A tryptophan, the only one in its chain, sits among leucines, methionines and prolines on the surface of an Fe-S-oxidoreductase from Bacteriovoracaceae. That surface is the target for a 65-residue minibinder with two main helices. Nothing here is measured: every structure and outcome is a computed prediction.

The target: MSKKNRLNTAGKIQEHLKDLNRWSLYKKGMCETCEGLCCYMPVEIKTADLIRMGVLDEFHLELSLKEQIKEALKHPGVTRYTPSTEKFTLAQKPDSSCFFLDAHKRCTIYDKRPDTCRNHPKIGPRPNYCAYMKKEN

The starting binder: NLPIWERPSFRRLYRRFVRRVDRFVRALANADDDEGPGGMTEADITRTMARMLAAFMLAVRRAQQ

Predicted starting complex, target first:
């Protein structure tokens, strides 16, 4: 990759990230065309999120907590349970992106996203705005 | 309580984040081809800068608690 192309790539990202006034007001569906930069954050979720995602079903809620944890951790997209916060953590790929982010920068479970991801734009340095970057291509 | 963007701690976090991004872009500009940052692909660059954003966003989230 040429120096010119490296600087162009980095410069586009730099420009978007350095000016909170250029962050986009969040709109539903916006993530479909985004580079997915926020999908590099660790994501903690609750049992209710796992049910929405189809990892657990309501029958599992009748089991002990230990059994619920065991069942949830069978899914490759769930990496651990943290007893002190009572939350699971989603798996990350070796590049630190979310397990559910595909090669086209799309969330494969977008309609079933945990509340953490649904609420992300509401929480941050500029509430209801998101560091949206349009994908190349 | 003050909004997060009016807090002095936010401004410090934001400036640190901007400096880290600027330093990385300068390293790319100064790198010889195929050495260190000069060997990074477009995906490598995007991932590195996404991690900087993620670190900043986590720090902001903690400051809001």
């Amino acid at each position: 990759m040429s120096k010119k192309n490296r600087l162009n790539t980095a410069g586009k990202i730099q420009e978007h990230l350095k000016d909170l006034n250029r962050w986009s007001l969040y709109k539903k569906g916006m993530c479909e065309t985004c580079e997915g930069l926020c999908c590099y954050m660790p994501v903690e979720i609750k049992t209710a999120d796992l049910i929405r995602m189809g990892v657990l079903d309501e029958f599992h809620l009748e089991l002990s907590l230990k059994e619920q944890i065991k069942e949830a951790l069978k899914h490759p997209g769930v990496t651990r349970y943290t007893p002190s916060t009572e939350k699971f953590t989603l798996a990350q790929k070796p590049d630190s992106s979310c397990f559910f982010l595909d090669a086209h920068k799309r969330c494969t479970i977008y309609d079933k996203r945990p509340d953490t991801c649904r609420n992300h734009p509401k929480i941050g340095p500029r509430p209801n705005y998101c560091a949206y970057m349009k994908k190349e291509n | 309580n003050l909004p997060i963007w009016e807090r002095p701690s936010f401004r410090r976090l934001y400036r640190r984040f901007v400096r880290r991004v600027d330093r990385f872009v300068r390293a790319l500009a100064n790198a010889d081809d195929d050495e260190g940052p000069g060997g990074m692909t477009e995906a490598d660059i995007t991932r590195t800068m996404a991690r900087m954003l993620a670190a900043f966003m986590l720090a902001v989230r903690r400051a809001q608690q």

Each trial alters the running best, which at first is the starting binder. Substitutions are always in the binder.

## Trial 1: positions 41 and 56

Would a variant with T to S at position 41 and F to I at position 56 outcompete the running best? T41 grazes target M1, and F56 rests on target P125. No, it is predicted to lose.

S41 only brushes target R6, and I56 has no steady partner. Aromatic rings stack well on proline, so losing this one may be the cost, though the two substitutions can't be separated.

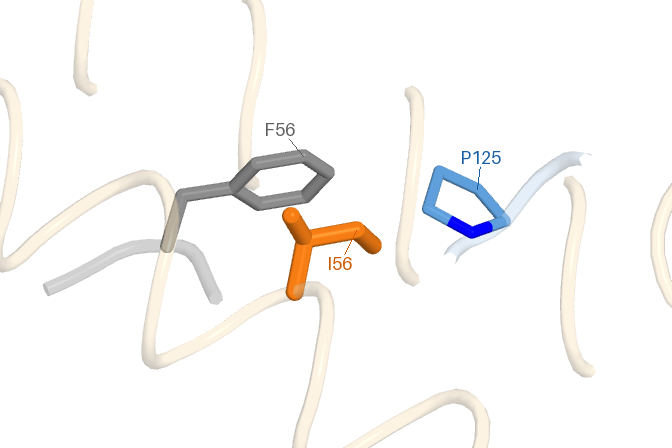
F to I at position 56 near target P125, with the old side chain gray, the new one orange and the target's residues blue. In every panel, a dashed line is a polar contact in that particular model; the discussion ignores those that don't recur across predictions.

## Trial 2: position 14

Does Y to F at position 14 improve recognition of the target? The tyrosine lies against target K18 and L20 and hydrogen bonds to the K18 backbone. No, predicted recognition is about the same, and the tyrosine stays.

Phenylalanine gives up the bond but keeps both packing partners, which suggests that the ring does the useful work.

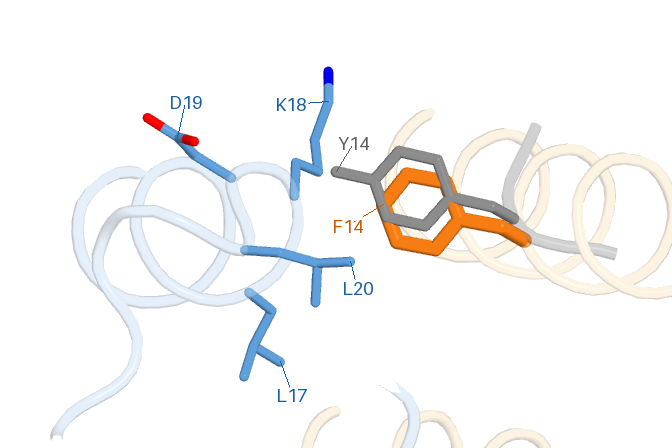
Y to F at position 14, with target L17, K18, D19 and L20.

## Trial 3: positions 17 and 42

What happens if we go with F to Y at position 17 and E to P at position 42? F17 touches target L17, and E42 touches target M1 and T9. Predicted binding gets weaker.

Y17 adds a hydrogen bond to the backbone of target L17, but P42 holds only M1, and binder F10 loses target L20. Either burying a hydroxyl or stiffening the second helix with proline could be responsible.

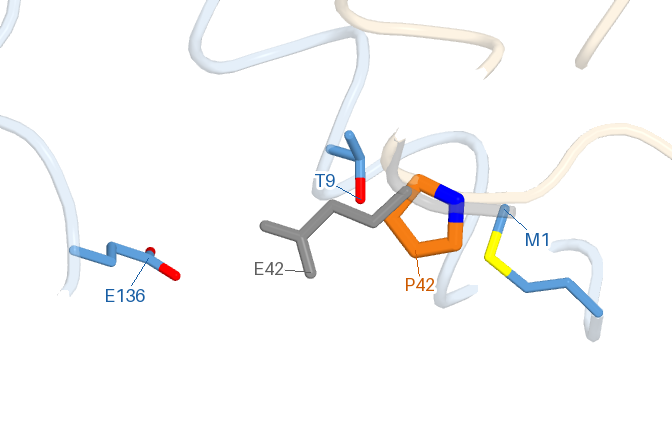
E to P at position 42, with target M1, T9 and E136.

## Trial 4: positions 21 and 58

Would V to L at position 21, together with L to Y at position 58, outcompete the running best? V21 meets target Q14, while L58 covers target M41 and P42. Yes, plausibly it would: the model favors the pair, and both carry forward.

L21 shifts onto target K18, and binder V25 picks up target A10, but Y58 only skims target M41. These contacts don't clearly explain the gain or assign it to either substitution.

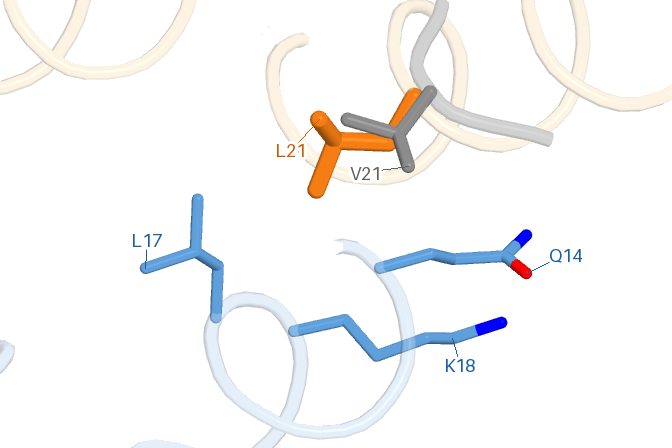
V to L at position 21, with target Q14, L17 and K18.

## Trial 5: position 14 in a new setting

With L21 and Y58 in place, does Y to F at position 14 improve recognition? As before, the tyrosine touches target K18 and L20 and bonds to the K18 backbone. Yes, predicted recognition improves, and F14 joins the running best.

The ring keeps both partners. Binder L21 moves from target K18 to Q14, and Y58 settles on target P42, although D22 loses its polar links to target Q14 and K18. Since the same substitution was neutral earlier, its value seems to depend on the rest of the binder.

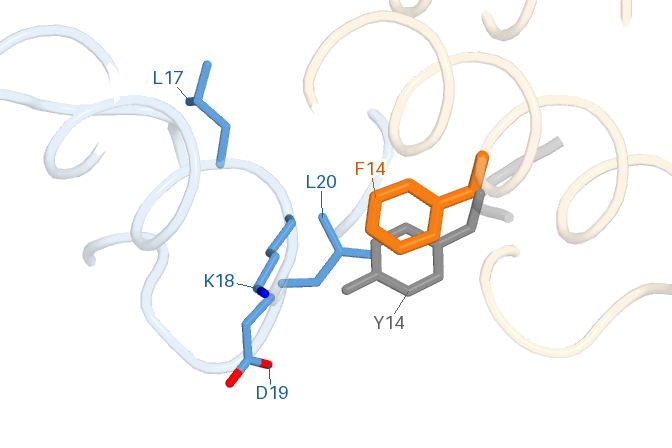
Y to F at position 14 in the updated binder, with target L17, K18, D19 and L20.

## Trial 6: positions 42 and 50

What happens with E to K at position 42 and A to R at position 50? E42 touches target M1 and T9 and sits near the like charge of target E136. A50 nestles against target L37 and Y40. Predicted binding gets much weaker.

The binder takes a different pose, in which neither new residue holds steady contact. A long, charged arginine probably fits poorly in alanine's greasy niche, but the lysine may share the blame.

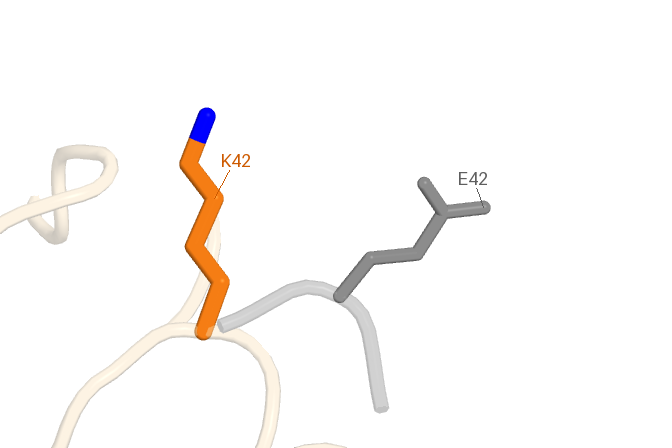
E to K at position 42, with the old binder laid onto the new pose and no target residue close enough to draw.

## Trial 7: position 5

Would W to E at position 5 outcompete the running best? This loop tryptophan leans on target R126 and P127. No, the glutamate variant is expected to lose.

E5 barely reaches target L20, P125 and R126, and forms no salt bridge with that arginine. Binder Y58 and R61 also lose contacts around target P42 and E44. A broad ring apparently serves this proline-rich loop better than a negative charge does.

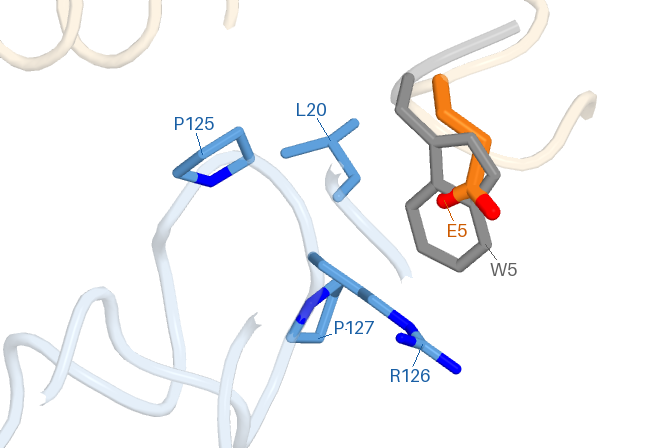
W to E at position 5, with target L20, P125, R126 and P127.

## Trial 8: position 25

Does V to D at position 25 improve recognition? The valine fits against A10 and Q14 on a target helix. No, predicted recognition worsens sharply.

D25 makes only glancing contact with target L7, A10, G11 and Q14, and binder A29 and M49 each lose a packing partner. Binder D22 regains its polar links, to no avail. The likely problem is a charge shielded from water with no opposite charge to balance it.

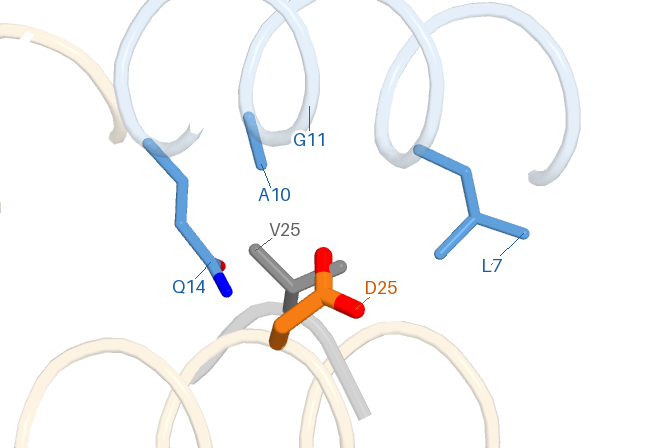
V to D at position 25, with target L7, A10, G11 and Q14.

## Trial 9: positions 10 and 51

What happens with F to K at position 10 and R to M at position 51? F10 spans target L20 and P125, while R51 touches target S96 and hydrogen bonds to the backbone of target D95. Modelled binding weakens.

K10 finds no steady partner, M51 just grazes target Y40 and S96, and binder W5 slips off target P127. A hydrophobic contact and a hydrogen bond vanish together, and either loss could matter.

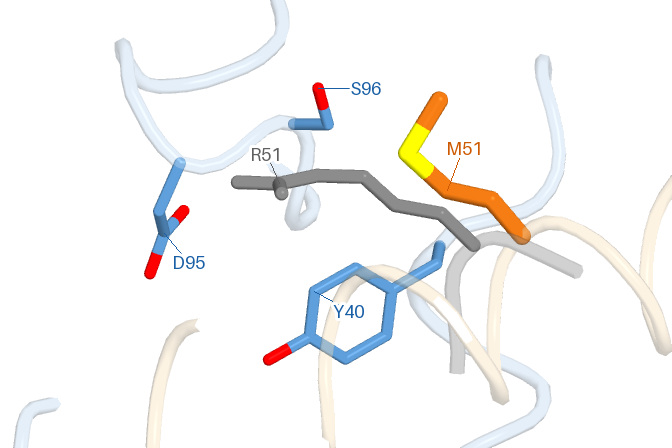
R to M at position 51, with target Y40, D95 and S96.

## Trial 10: position 21

Would L to V at position 21, restoring the original residue, outcompete the running best? The leucine now rests on target Q14. No, the prediction is that it would lose.

Valine still touches target Q14, and some polar contacts appear elsewhere, but binder V25 loses target A10. That contact arrived with leucine in trial 4, so leucine may help seat the first helix. It earns its place here independently of any change at position 58.

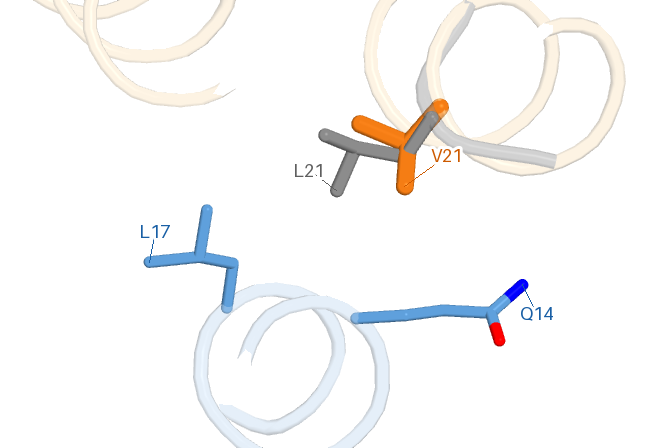
L to V at position 21, with target Q14 and L17.

## Trial 11: position 50

Does A to V at position 50 improve recognition? The alanine's methyl group meets target L37 and Y40. Yes, computed recognition improves, and V50 enters the running best.

Valine keeps both partners and also reaches target M133, while binder R51 gains a hydrogen bond to target S96. The niche seems to have room for a slightly larger hydrophobic side chain.

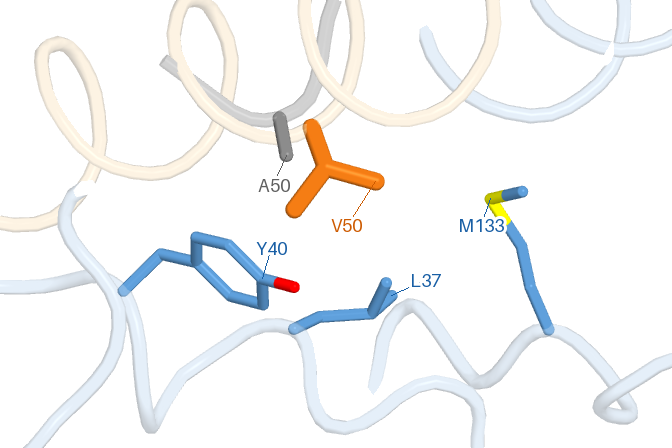
A to V at position 50, with target L37, Y40 and M133.

## Trial 12: positions 50 and 58

What happens with V to A at position 50 and Y to R at position 58? V50 touches target L37, Y40 and M133. Y58 lies across target M41, P42 and E44, hydrogen bonding to the last. Predicted binding falls steeply.

A50 can't reach target M133, and R58 hardly touches target P42, with no salt bridge to E44. Alanine is already the less favored choice at 50, and losing the ring's broad contact probably adds to the damage.

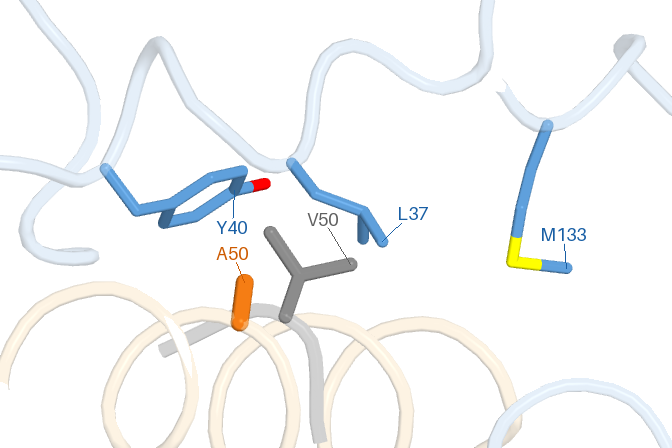
V to A at position 50, with target L37, Y40 and M133.

## Trial 13: position 33

Would D to E at position 33 outcompete the running best? This loop aspartate forms a salt bridge with target R6. Plausibly not; the two look evenly matched in the model, and D33 stays.

E33 only brushes target S2, K3 and R6, but the backbone of binder M40 gains a hydrogen bond to R6. That may offset the lost bridge.

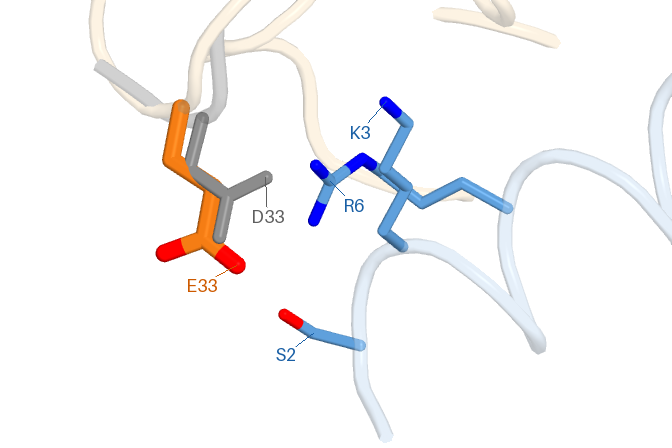
D to E at position 33, with target S2, K3 and R6.

## Trial 14: position 62

Does R to W at position 62 improve recognition? The arginine makes a salt bridge with target E44. No, predicted recognition is essentially unaffected, so R62 remains.

W62 skims target E44 and T85, and binder V60 gains target P125. The bridge, near the binder's end and probably exposed to water, appears to contribute little.

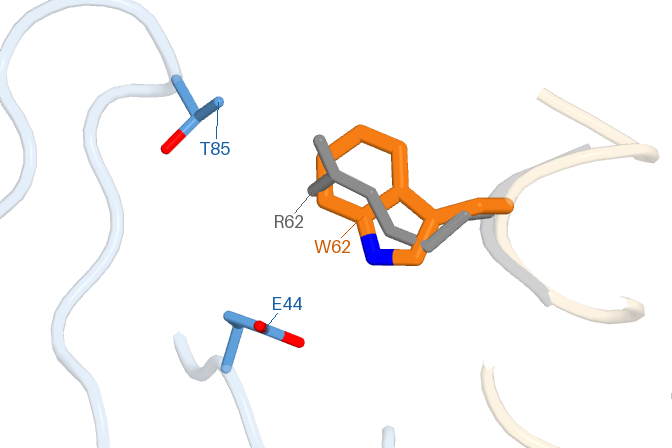
R to W at position 62, with target E44 and T85.

## Trial 15: positions 44 and 50

What happens with D to E at position 44 and V to A at position 50? Binder D44 has no steady contact with the target, while V50 touches target L37, Y40 and M133. Binding is predicted to weaken.

Binder E44 finds no partner either, and A50 again loses target M133. Given trial 11, the smaller side chain at 50 is the likelier cause. The drop is milder than in trial 12, hinting that arginine at 58 carried its own cost.

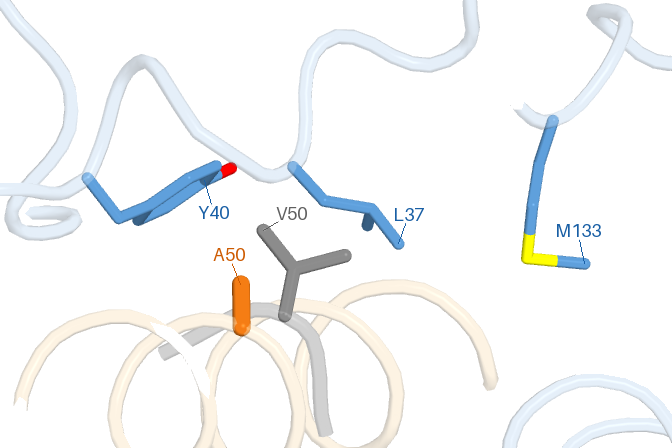
V to A at position 50, with target L37, Y40 and M133.

## Trial 16: position 28

Would L to V at position 28 outcompete the running best? The leucine lightly touches target K3, R6, L7 and A10. Plausibly not; they are predicted to be about level, and L28 is retained.

V28 sits more firmly on target R6 and L7, while binder D22 loses its hydrogen bond to target Q14. Either hydrophobic side chain seems adequate here.

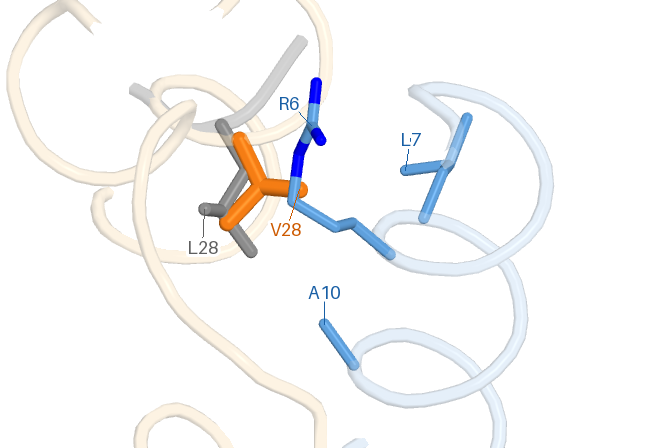
L to V at position 28, with target R6, L7 and A10.

## What the target wants

The best design overall comes from trial 11: NLPIWERPSFRRLFRRFVRRLDRFVRALANADDDEGPGGMTEADITRTMVRMLAAFMYAVRRAQQ

It carries Y to F at position 14, V to L at position 21, A to V at position 50 and L to Y at position 58. It is predicted to bind far better than the starting binder, with a confidently modelled interface.

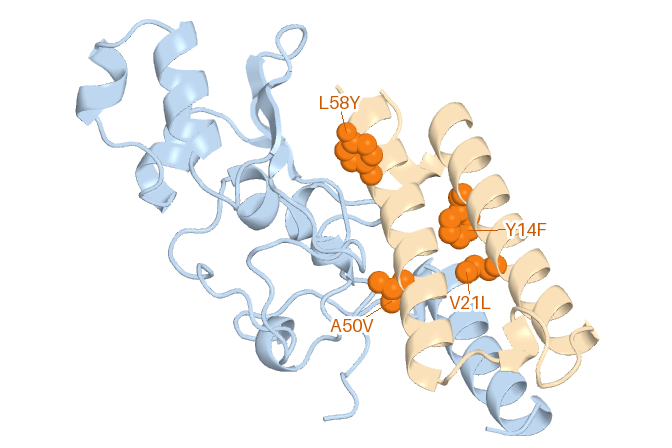
The final complex, with the target pale blue, the binder pale orange and the side chains that differ from the start as orange spheres.

The predictions favor a largely hydrophobic interface. On the binder's first helix, that means phenylalanine at 14 against target K18 and L20, leucine at 21, and an uncharged residue such as valine at 25 against target A10 and Q14. On the second, it means valine at 50 among target L37, Y40 and M133, and probably tyrosine at 58 over target M41, P42 and E44. Binder M49, L53 and M57 line the middle, with L53 against target W23, though no trial tests them.

The target's prolines appear to want aromatic partners: tryptophan at binder position 5 for P127 and, on evidence from paired substitutions only, phenylalanines at 10 and 56 for P125. The salt bridges from binder positions 33 and 62 can go with little predicted change. What the predictions disfavor is shrinking the side chains at 21 or 50 and putting charge where hydrophobic residues meet the target, most clearly at 5 and 25, and possibly at 10, 50 and 58.